# Case Study: Editing an Antibody Fv Against a DUF302 Domain

The binder covered a largely helical surface of its target, a bacterial DUF302 domain-containing protein. That surface mixed greasy side chains with acidic and basic ones, so it offered both nonpolar packing and charge pairing. The binder was an antibody Fv, a heavy-chain and a light-chain variable domain. Nobody has measured affinity here: the structures and the outcomes alike are computed predictions.

Target sequence: MSYFIRLSTNFKFDDAIDRMTKALQTEGFGILTDIDVKATLKEKLDVDFKKYRILGACNPSFAYKAFQVEDQIGIMMPCNVTVIEQDNGHVDISIMDPTAAFNVIENEELQPFAVELKNRLERCLTYLEEE

Starting design, heavy and light chains: VH: EVKLHQSGAELVNPGASVKISCKAPGYSFTYGNVEWVKQRPGHGLEWIGEINPRDGIANYNEKFKDKATFTADTSSNTAYMQLSSLTSDDSAVYYCAKGFLIYWGQGTTVTVSS VL: DIELTQSPSSMYASLGERVTITCKASQDIDRWLNWFQQKPGKSPKTLIYHASNLYDGVPSRFSGSGSGQDYSLIISSLEFEDMGIYYCLQNFVVPFTFGGGTKLELK

Predicted structure:
Amino acid sequence: MSYFIRLSTNFKFDDAIDRMTKALQTEGFGILTDIDVKATLKEKLDVDFKKYRILGACNPSFAYKAFQVEDQIGIMMPCNVTVIEQDNGHVDISIMDPTAAFNVIENEELQPFAVELKNRLERCLTYLEEE
Amino acid sequence: EVKLHQSGAELVNPGASVKISCKAPGYSFTYGNVEWVKQRPGHGLEWIGEINPRDGIANYNEKFKDKATFTADTSSNTAYMQLSSLTSDDSAVYYCAKGFLIYWGQGTTVTVSS
Amino acid sequence: DIELTQSPSSMYASLGERVTITCKASQDIDRWLNWFQQKPGKSPKTLIYHASNLYDGVPSRFSGSGSGQDYSLIISSLEFEDMGIYYCLQNFVVPFTFGGGTKLELK
Repeated sequence: MSYFIRLSTNFKFDDAIDRMTKALQTEGFGILTDIDVKATLKEKLDVDFKKYRILGACNPSFAYKAFQVEDQIGIMMPCNVTVIEQDNGHVDISIMDPTAAFNVIENEELQPFAVELKNRLERCLTYLEEE
Repeated sequence: EVKLHQSGAELVNPGASVKISCKAPGYSFTYGNVEWVKQRPGHGLEWIGEINPRDGIANYNEKFKDKATFTADTSSNTAYMQLSSLTSDDSAVYYCAKGFLIYWGQGTTVTVSS
Repeated sequence: DIELTQSPSSMYASLGERVTITCKASQDIDRWLNWFQQKPGKSPKTLIYHASNLYDGVPSRFSGSGSGQDYSLIISSLEFEDMGIYYCLQNFVVPFTFGGGTKLELK
């Protein structure tokens, strides 16, 4: 069972981030966190790293209800999306697979949430493929 | 599958109170809210409210806030709804549910007689 | 409160027929829409959750679709055991609310 779903693209790195952010908004996700790994490693360790971005996507109504079901679910949220420029020049956009991630919790009432969140995130990738 | 078992049918006098129970499996009782729903012929289904058994916080439909009171007992994995000051309008089938209305109990019929 | 307007209120259909029931919300409910079936004297049985997700054990002839304010339940090929009353409900925001129901009878 893979914990992620990946789309390999020919988009430029910044373009991939903009496109994925808009796709997420269409499906009701806002970006709560945004980590520039390359910039952070340069700042903290003075090392050069590949372009690597981590976006934390959140849908507020799902989050609110999920907290009512499982108060520790915040360890598994927000749903992270990675955007990575690979050595071959492709830009990979990957989503967390909520059905895999939530499986370890063994809370049956989270399963309907995980299924719907996965479907929405997969649709975001589908929108990018059609562009 | 979350299975919910409700207490049996009640025949009660006007002005009295009744307490309906809803028992859930112990492994899932505290994993979310217990919802309460009223069903009458000709009036459809109405959400009465919900209680989170973990912290006892309840949300009531404004229509029922002076009629219904929710409690939960985690030691017995049982939620309760008390209906007060009963009138003929309270004659209905009452359901409990979990999973935000995905998993339903079998229903409890309350009949308010004269 | 969010109103759910269900159509039709009742219908007759033949075995093998495709059946469509609609539910319109008074506002966008972000696919927080369940469908359930109820037979006389029985408790509700969930068919669909989050607009389109099939509940475990429900036959694949049932499907749901929709977004925003407009939702549908589809039975691709009606079977005898599908007679009963069908309801939509929204669990987006409290108070949770229900459609008026659709009584499905065999022609």

Residues are numbered sequentially along each chain, not by an antibody scheme. In the starting design, the heavy chain lay near target residues Q68, V69 and N107 to E109, where its K98 formed a salt bridge with target E109. Heavy-chain F100 packed on target K65, Q68, V69 and F113. The light chain covered target S61, F62, K65, E116, N119 and R120. Each design below was compared with the best so far, called the baseline.

## 1. Heavy-chain G32L and light-chain D30L

The first design carried G32L/D30L. Heavy-chain G32, in CDR-H1, sat at the edge of contact with target Q68, V69 and E109. Light-chain D30, in CDR-L1, hydrogen-bonded to target N59 and formed a salt bridge with target R120, to which its backbone also hydrogen-bonded.

After G32L/D30L, the binder was predicted to show a large loss in affinity relative to the baseline, which stayed as it was. Neither leucine could be placed reliably, so there were no new contacts to read. Leucine has no charge to pair with R120, which may have contributed, but the two edits could not be separated.

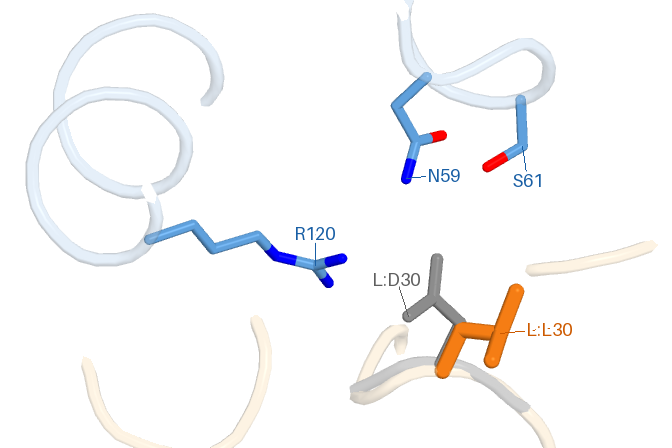
Light-chain D30L, laid onto the earlier design's pose, with the old side chain in gray, the new one in orange and target N59, S61 and R120 in blue. The close-ups each come from a single predicted structure, whose polar contacts are dashed; a bond that most other predictions lack is treated as absent in the text.

## 2. Heavy-chain Y31N and light-chain H50L

Heavy-chain Y31, in CDR-H1, packed on target N107. Light-chain H50, in CDR-L2, packed on target F62 and E116. The design replaced both, as Y31N/H50L.

The model's call for Y31N/H50L: binding was up, a plain gain, and the design became the baseline. Heavy-chain N31 kept N107, packed on target E109 and hydrogen-bonded to target E108. Light-chain L50 touched the same two residues as the histidine had. Leucine's nonpolar side chain probably suited F62, though the gain belonged to the pair.

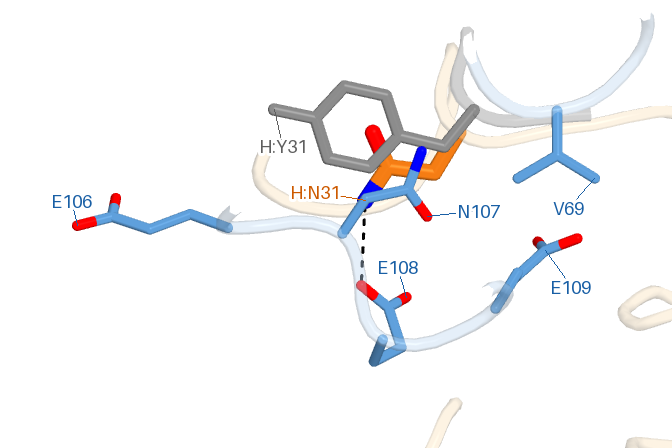
Heavy-chain Y31N with target V69, E106, N107, E108 and E109.

## 3. Heavy-chain N33Y

Heavy-chain N33, in CDR-H1, hydrogen-bonded to target Q68. The edit N33Y put a large aromatic ring there.

Per the model, binding after N33Y moved sharply downward relative to the baseline, which was kept. Y33 packed on Q68 without the hydrogen bond, and neighboring N31 lost its contacts with target E108 and E109. The ring was perhaps too bulky for this spot, although several other contacts shifted as well.

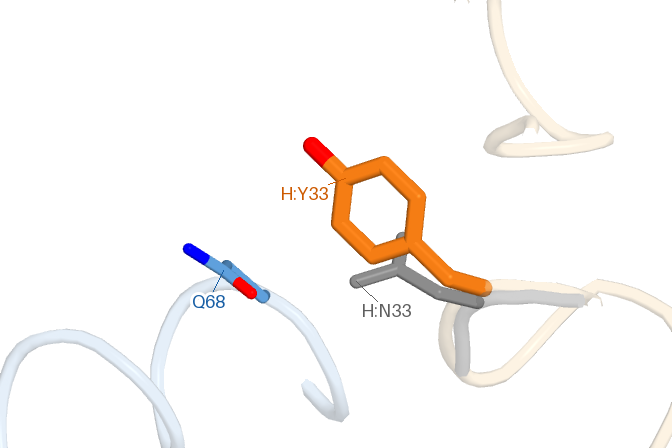
Heavy-chain N33Y with target Q68.

## 4. Heavy-chain N31H and heavy-chain F100V

This design joined two heavy-chain edits, N31H/F100V. N31 packed on target N107 and E109 and hydrogen-bonded to E108. F100, in CDR-H3, packed on target K65, Q68, V69 and F113.

N31H/F100V was predicted to weaken binding to the target greatly, and the baseline stood. Neither new side chain had a dependable position, so the contacts explained nothing directly. Valine is much smaller than phenylalanine and would be expected to fill less of the greasy site, but the share of each edit remained unknown.

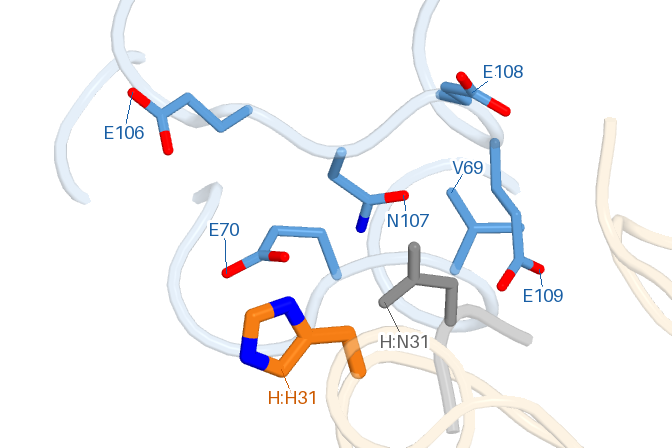
Heavy-chain N31H with target V69, E70, E106, N107, E108 and E109.

## 5. Light-chain L50F

Light-chain L50, gained in the second design, packed on target F62 and E116. The edit L50F exchanged it for a larger, aromatic side chain.

Adding L50F to the binder was predicted to make binding tighter, a plain gain, and the design became the baseline. F50 held F62 and E116 and reached target P112 and F113 too. The likely reason was the broader nonpolar contact. It came even as heavy-chain N31 lost its contacts with E108 and E109, and light-chain D30 its hydrogen bond to N59.

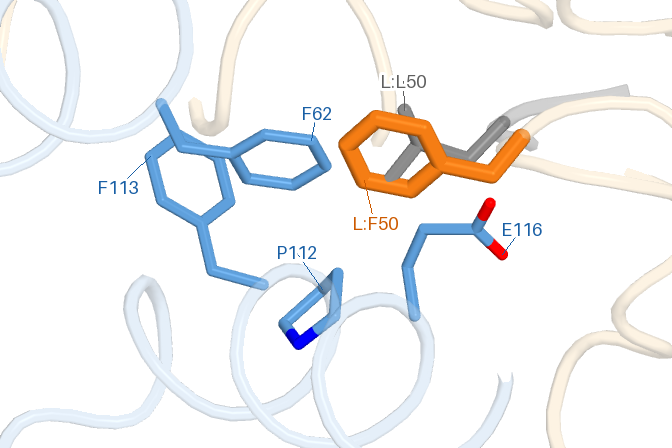
Light-chain L50F with target F62, P112, F113 and E116.

## 6. Light-chain N53Y

Light-chain N53, in CDR-L2, hydrogen-bonded to target E116 and N119. The edit N53Y kept a polar group but added a ring.

Relative to the baseline, N53Y seemed, in the prediction, to disfavor complex formation with the target, and it was not carried forward. Y53 kept both hydrogen bonds and also packed on target V115 and E116, while heavy-chain N33 lost its bond to Q68. Local contacts alone did not explain the loss; the added bulk may have carried a cost.

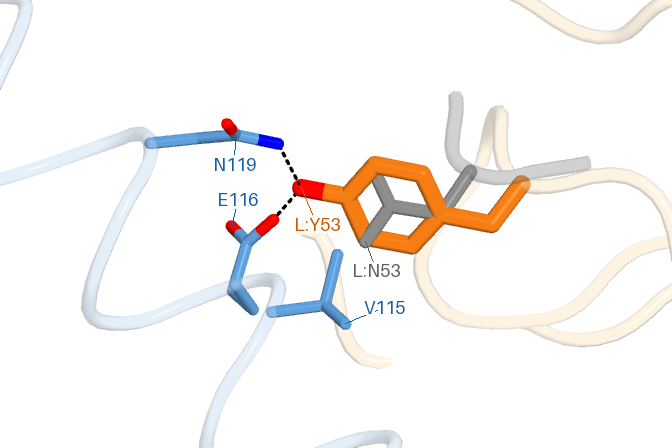
Light-chain N53Y with target V115, E116 and N119.

## 7. Heavy-chain N31R and light-chain N53V

In the baseline, heavy-chain N31 now packed only on target N107, and light-chain N53 hydrogen-bonded to target E116 and N119. The design was N31R/N53V.

After N31R/N53V, the binder was predicted to show a loss in affinity relative to the baseline, which remained. R31 kept N107, formed a salt bridge with target E70 and hydrogen-bonded to the backbone of target I105 and E106. V53 packed on target V115 but, being nonpolar, could not replace asparagine's hydrogen bonds. That may have outweighed the new charge pair, though the edits were not tested apart.

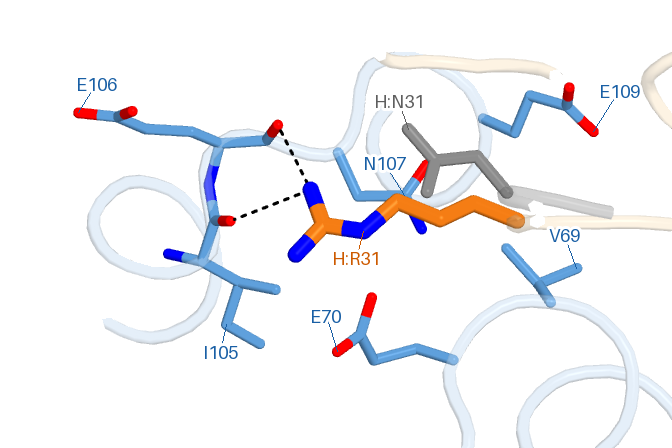
Heavy-chain N31R with target V69, E70, I105, E106, N107 and E109.

## 8. Heavy-chain F100L

Heavy-chain F100 packed on target K65, V69 and F113 in the baseline. The edit F100L kept the position nonpolar but removed the ring.

The predicted call for F100L: binding was down, and the baseline stayed. L100 still packed on K65 and F113 but lost V69. Heavy-chain N33 and N52 lost their hydrogen bonds to Q68, and light-chain F50 no longer packed on F113. The smaller, non-aromatic side chain probably filled the site less well.

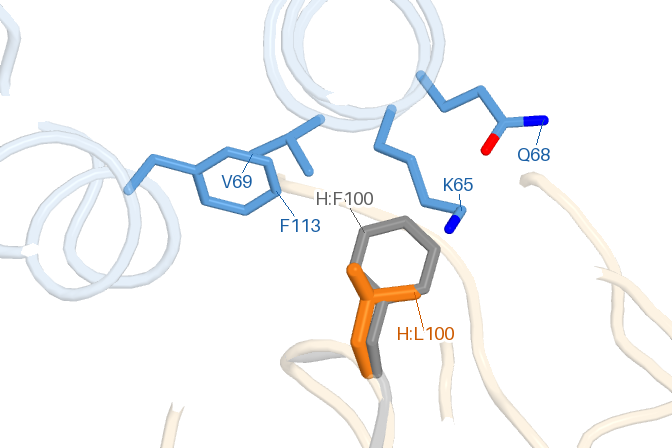
Heavy-chain F100L with target K65, Q68, V69 and F113.

## 9. Light-chain F92L

Light-chain F92, in CDR-L3, touched target K65 through a backbone hydrogen bond. The edit F92L changed only the side chain.

Per the model, binding after F92L moved neither up nor down relative to the baseline, which was retained. L92 made the same backbone hydrogen bond, which probably explains why the swap mattered so little.

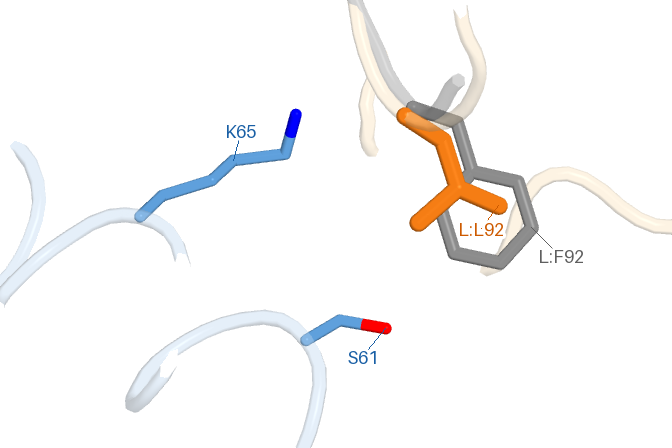
Light-chain F92L with target S61 and K65.

## 10. Light-chain W32F and light-chain F50H

Light-chain W32, in CDR-L1, packed on target S61, F62, K65 and F113. Light-chain F50 packed on target F62, P112, F113 and E116. Both were changed, as W32F/F50H.

W32F/F50H was predicted to weaken binding to the target, and the baseline held. F32 lost F113, and H50 lost P112. Light-chain D30 regained its hydrogen bond to N59, and F92 packed on S61, without making up the difference. Both new side chains were smaller, so reduced packing was a reasonable inference for the pair.

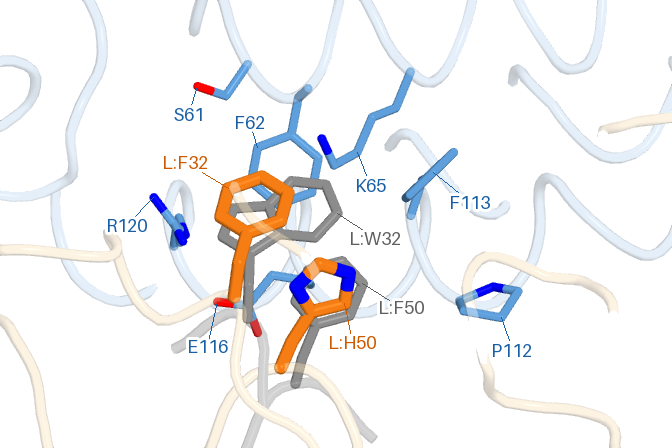
Light-chain W32F and F50H with target S61, F62, K65, P112, F113, E116 and R120.

## 11. Heavy-chain Y27R

Heavy-chain Y27, in CDR-H1, packed on target E109 and hydrogen-bonded to it. The edit Y27R brought a positive charge to this acidic neighborhood.

Adding Y27R to the binder was predicted to make binding no different, and the baseline was kept. R27 left E109 and came only marginally near target E106. The tyrosine's contacts were apparently worth little, or something unseen offset their loss.

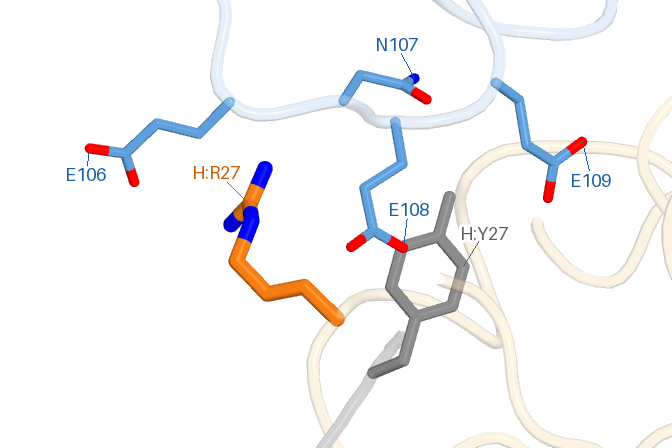
Heavy-chain Y27R with target E106, N107, E108 and E109.

## 12. Light-chain F96Y

Light-chain F96, in CDR-L3, had only marginal contact with target K65. The edit F96Y added a hydroxyl group to the ring.

Relative to the baseline, F96Y seemed, in the prediction, to leave complex formation with the target unaffected, and the baseline stayed. Y96 hydrogen-bonded to K65, but this single polar contact apparently added little.

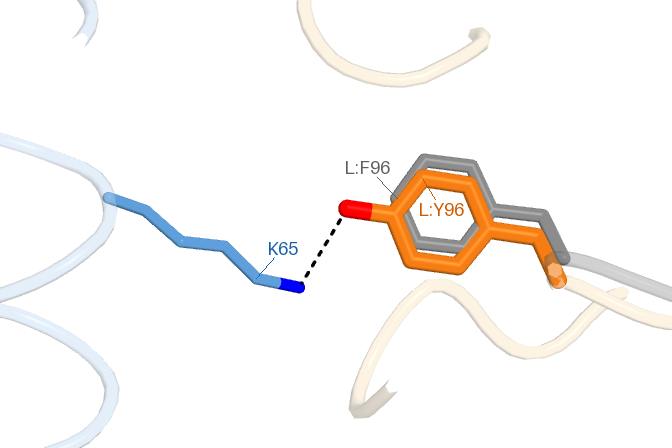
Light-chain F96Y with target K65.

## 13. Light-chain N53F

Light-chain N53 still hydrogen-bonded to target E116 and N119. The edit N53F replaced it with a nonpolar ring.

After N53F, the binder was predicted to show a large loss in affinity relative to the baseline, which stood. F53 packed on target V115, E116 and N119, but its side chain could not hydrogen-bond. Lost polarity and added bulk both probably counted against it.

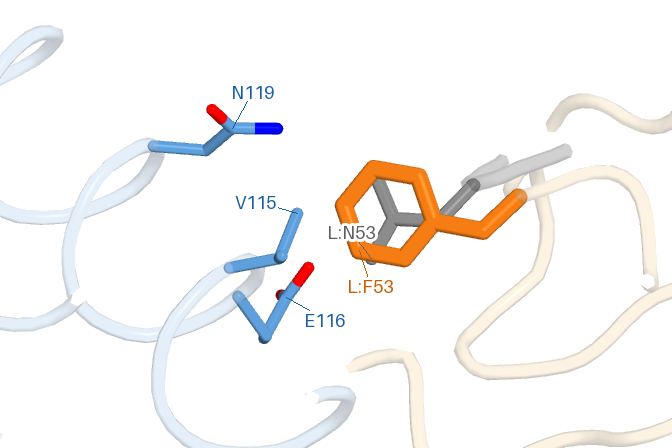
Light-chain N53F with target V115, E116 and N119.

## 14. Light-chain R31Y and light-chain N53G

Light-chain R31, in CDR-L1, formed a salt bridge with target E116 while lying close to the like charges of target R120 and R123. Light-chain N53 hydrogen-bonded to E116 and N119. The design was R31Y/N53G.

The model's call for R31Y/N53G: binding was down, and neither edit was kept. Y31 made only marginal contact with E116, R120 and R123, and G53 had no lasting contact. Losing the charge pair and asparagine's hydrogen bonds together probably cost more than relieving the like charges gained.

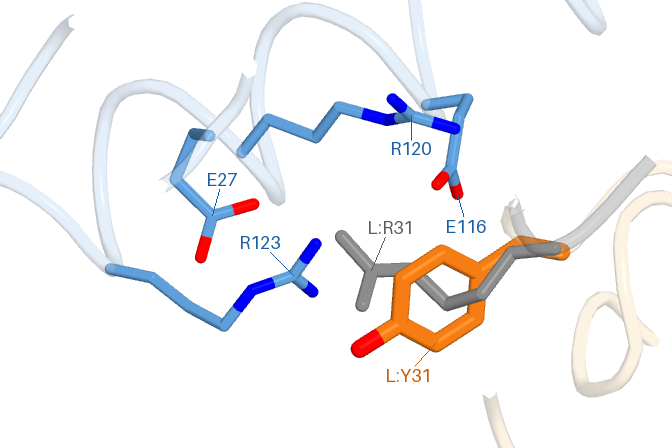
Light-chain R31Y with target E27, E116, R120 and R123.

## 15. Heavy-chain G32R and light-chain F50Y

Heavy-chain G32 lay at the margin of target Q68, V69 and E109. Light-chain F50 packed on target F62, P112, F113 and E116. The design was G32R/F50Y.

Per the model, binding after G32R/F50Y moved sharply downward relative to the baseline, which was retained. Neither new side chain could be positioned with confidence, so the contacts gave no explanation. A large side chain in place of glycine may have been hard to fit, but the edits were not separated.

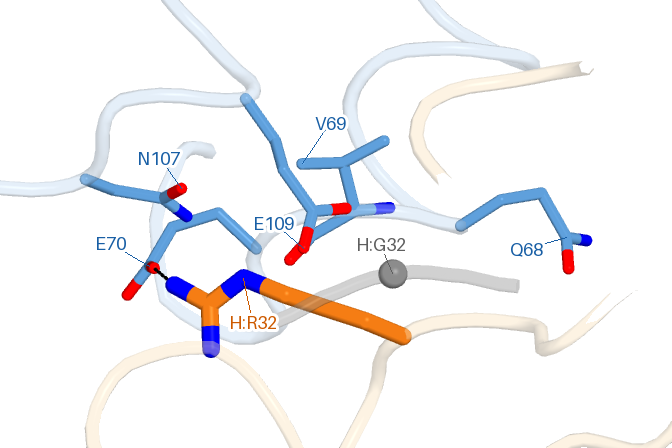
Heavy-chain G32R with target Q68, V69, E70, N107 and E109.

## 16. Heavy-chain N33L and light-chain N91W

Heavy-chain N33 hydrogen-bonded to target Q68. Light-chain N91, in CDR-L3, made a backbone hydrogen bond to target K65. The design was N33L/N91W.

N33L/N91W was predicted to strengthen binding to the target, a plain gain, and it became the baseline. L33 packed on Q68. W91 kept the backbone hydrogen bond and packed on K65 and F113, while light-chain F96 also packed on K65. Heavy-chain N52 and R54 lost hydrogen bonds to the backbone of Q68 and V69. The large aromatic side chain probably helped by widening the packing, but the gain belonged to the pair.

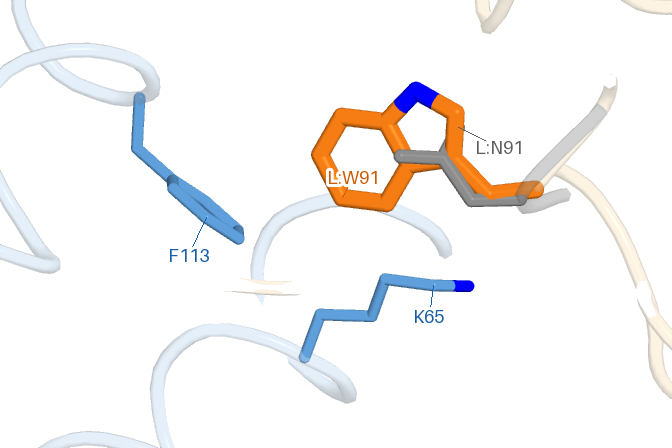
Light-chain N91W with target K65 and F113.

## The final design

The last baseline was the best design overall, predicted to bind far better than the start. It carried heavy-chain Y31N/N33L and light-chain H50F/N91W.

Final design, heavy and light chains: VH: EVKLHQSGAELVNPGASVKISCKAPGYSFTNGLVEWVKQRPGHGLEWIGEINPRDGIANYNEKFKDKATFTADTSSNTAYMQLSSLTSDDSAVYYCAKGFLIYWGQGTTVTVSS VL: DIELTQSPSSMYASLGERVTITCKASQDIDRWLNWFQQKPGKSPKTLIYFASNLYDGVPSRFSGSGSGQDYSLIISSLEFEDMGIYYCLQWFVVPFTFGGGTKLELK

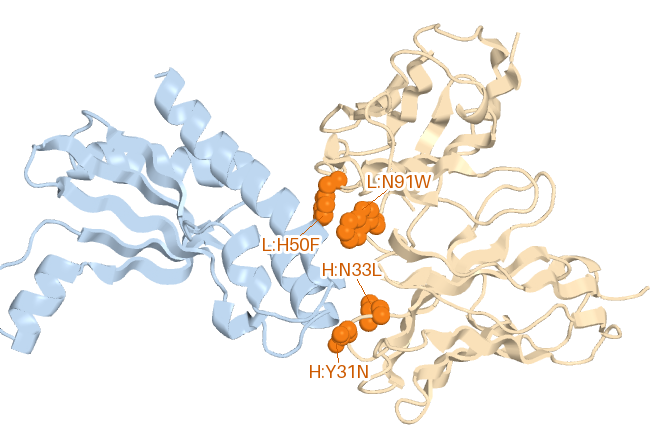
The whole final complex, with the target in pale blue, the binder in pale orange and the side chains that differ from the start as orange spheres.

## What this target wants from a binder

The predictions favor broad nonpolar, largely aromatic packing around target F62, K65, P112 and F113. Heavy-chain F100 should stay phenylalanine: leucine alone was predicted to be worse, and valine failed in a pair. Light-chain position 50 also favors phenylalanine, which beat leucine directly; histidine and tyrosine fared worse only in pairs. Light-chain W32 and W91 appear to support the same packing, though neither was tested alone.

At the polar rim, light-chain position 53 favors asparagine, which is small and bonds to target E116 and N119. Tyrosine and phenylalanine each lost alone, and valine and glycine lost in pairs. Light-chain D30 and R31 pair with target R120 and E116, and heavy-chain K98 with target E109. Keeping those charges is sensible, but the evidence is indirect: D30 and R31 were changed only in pairs, and K98 never was.

Heavy-chain position 33 should avoid tyrosine; leucine was accepted there, at least alongside light-chain W91. Glycine at heavy-chain position 32 is best left alone, since both designs that replaced it fell sharply, each with a second edit. Heavy-chain position 27 and light-chain positions 92 and 96 tolerated their single edits and offer more freedom. Finally, a new contact is no guarantee of a gain: several designs added hydrogen bonds, or even a salt bridge, without any predicted improvement.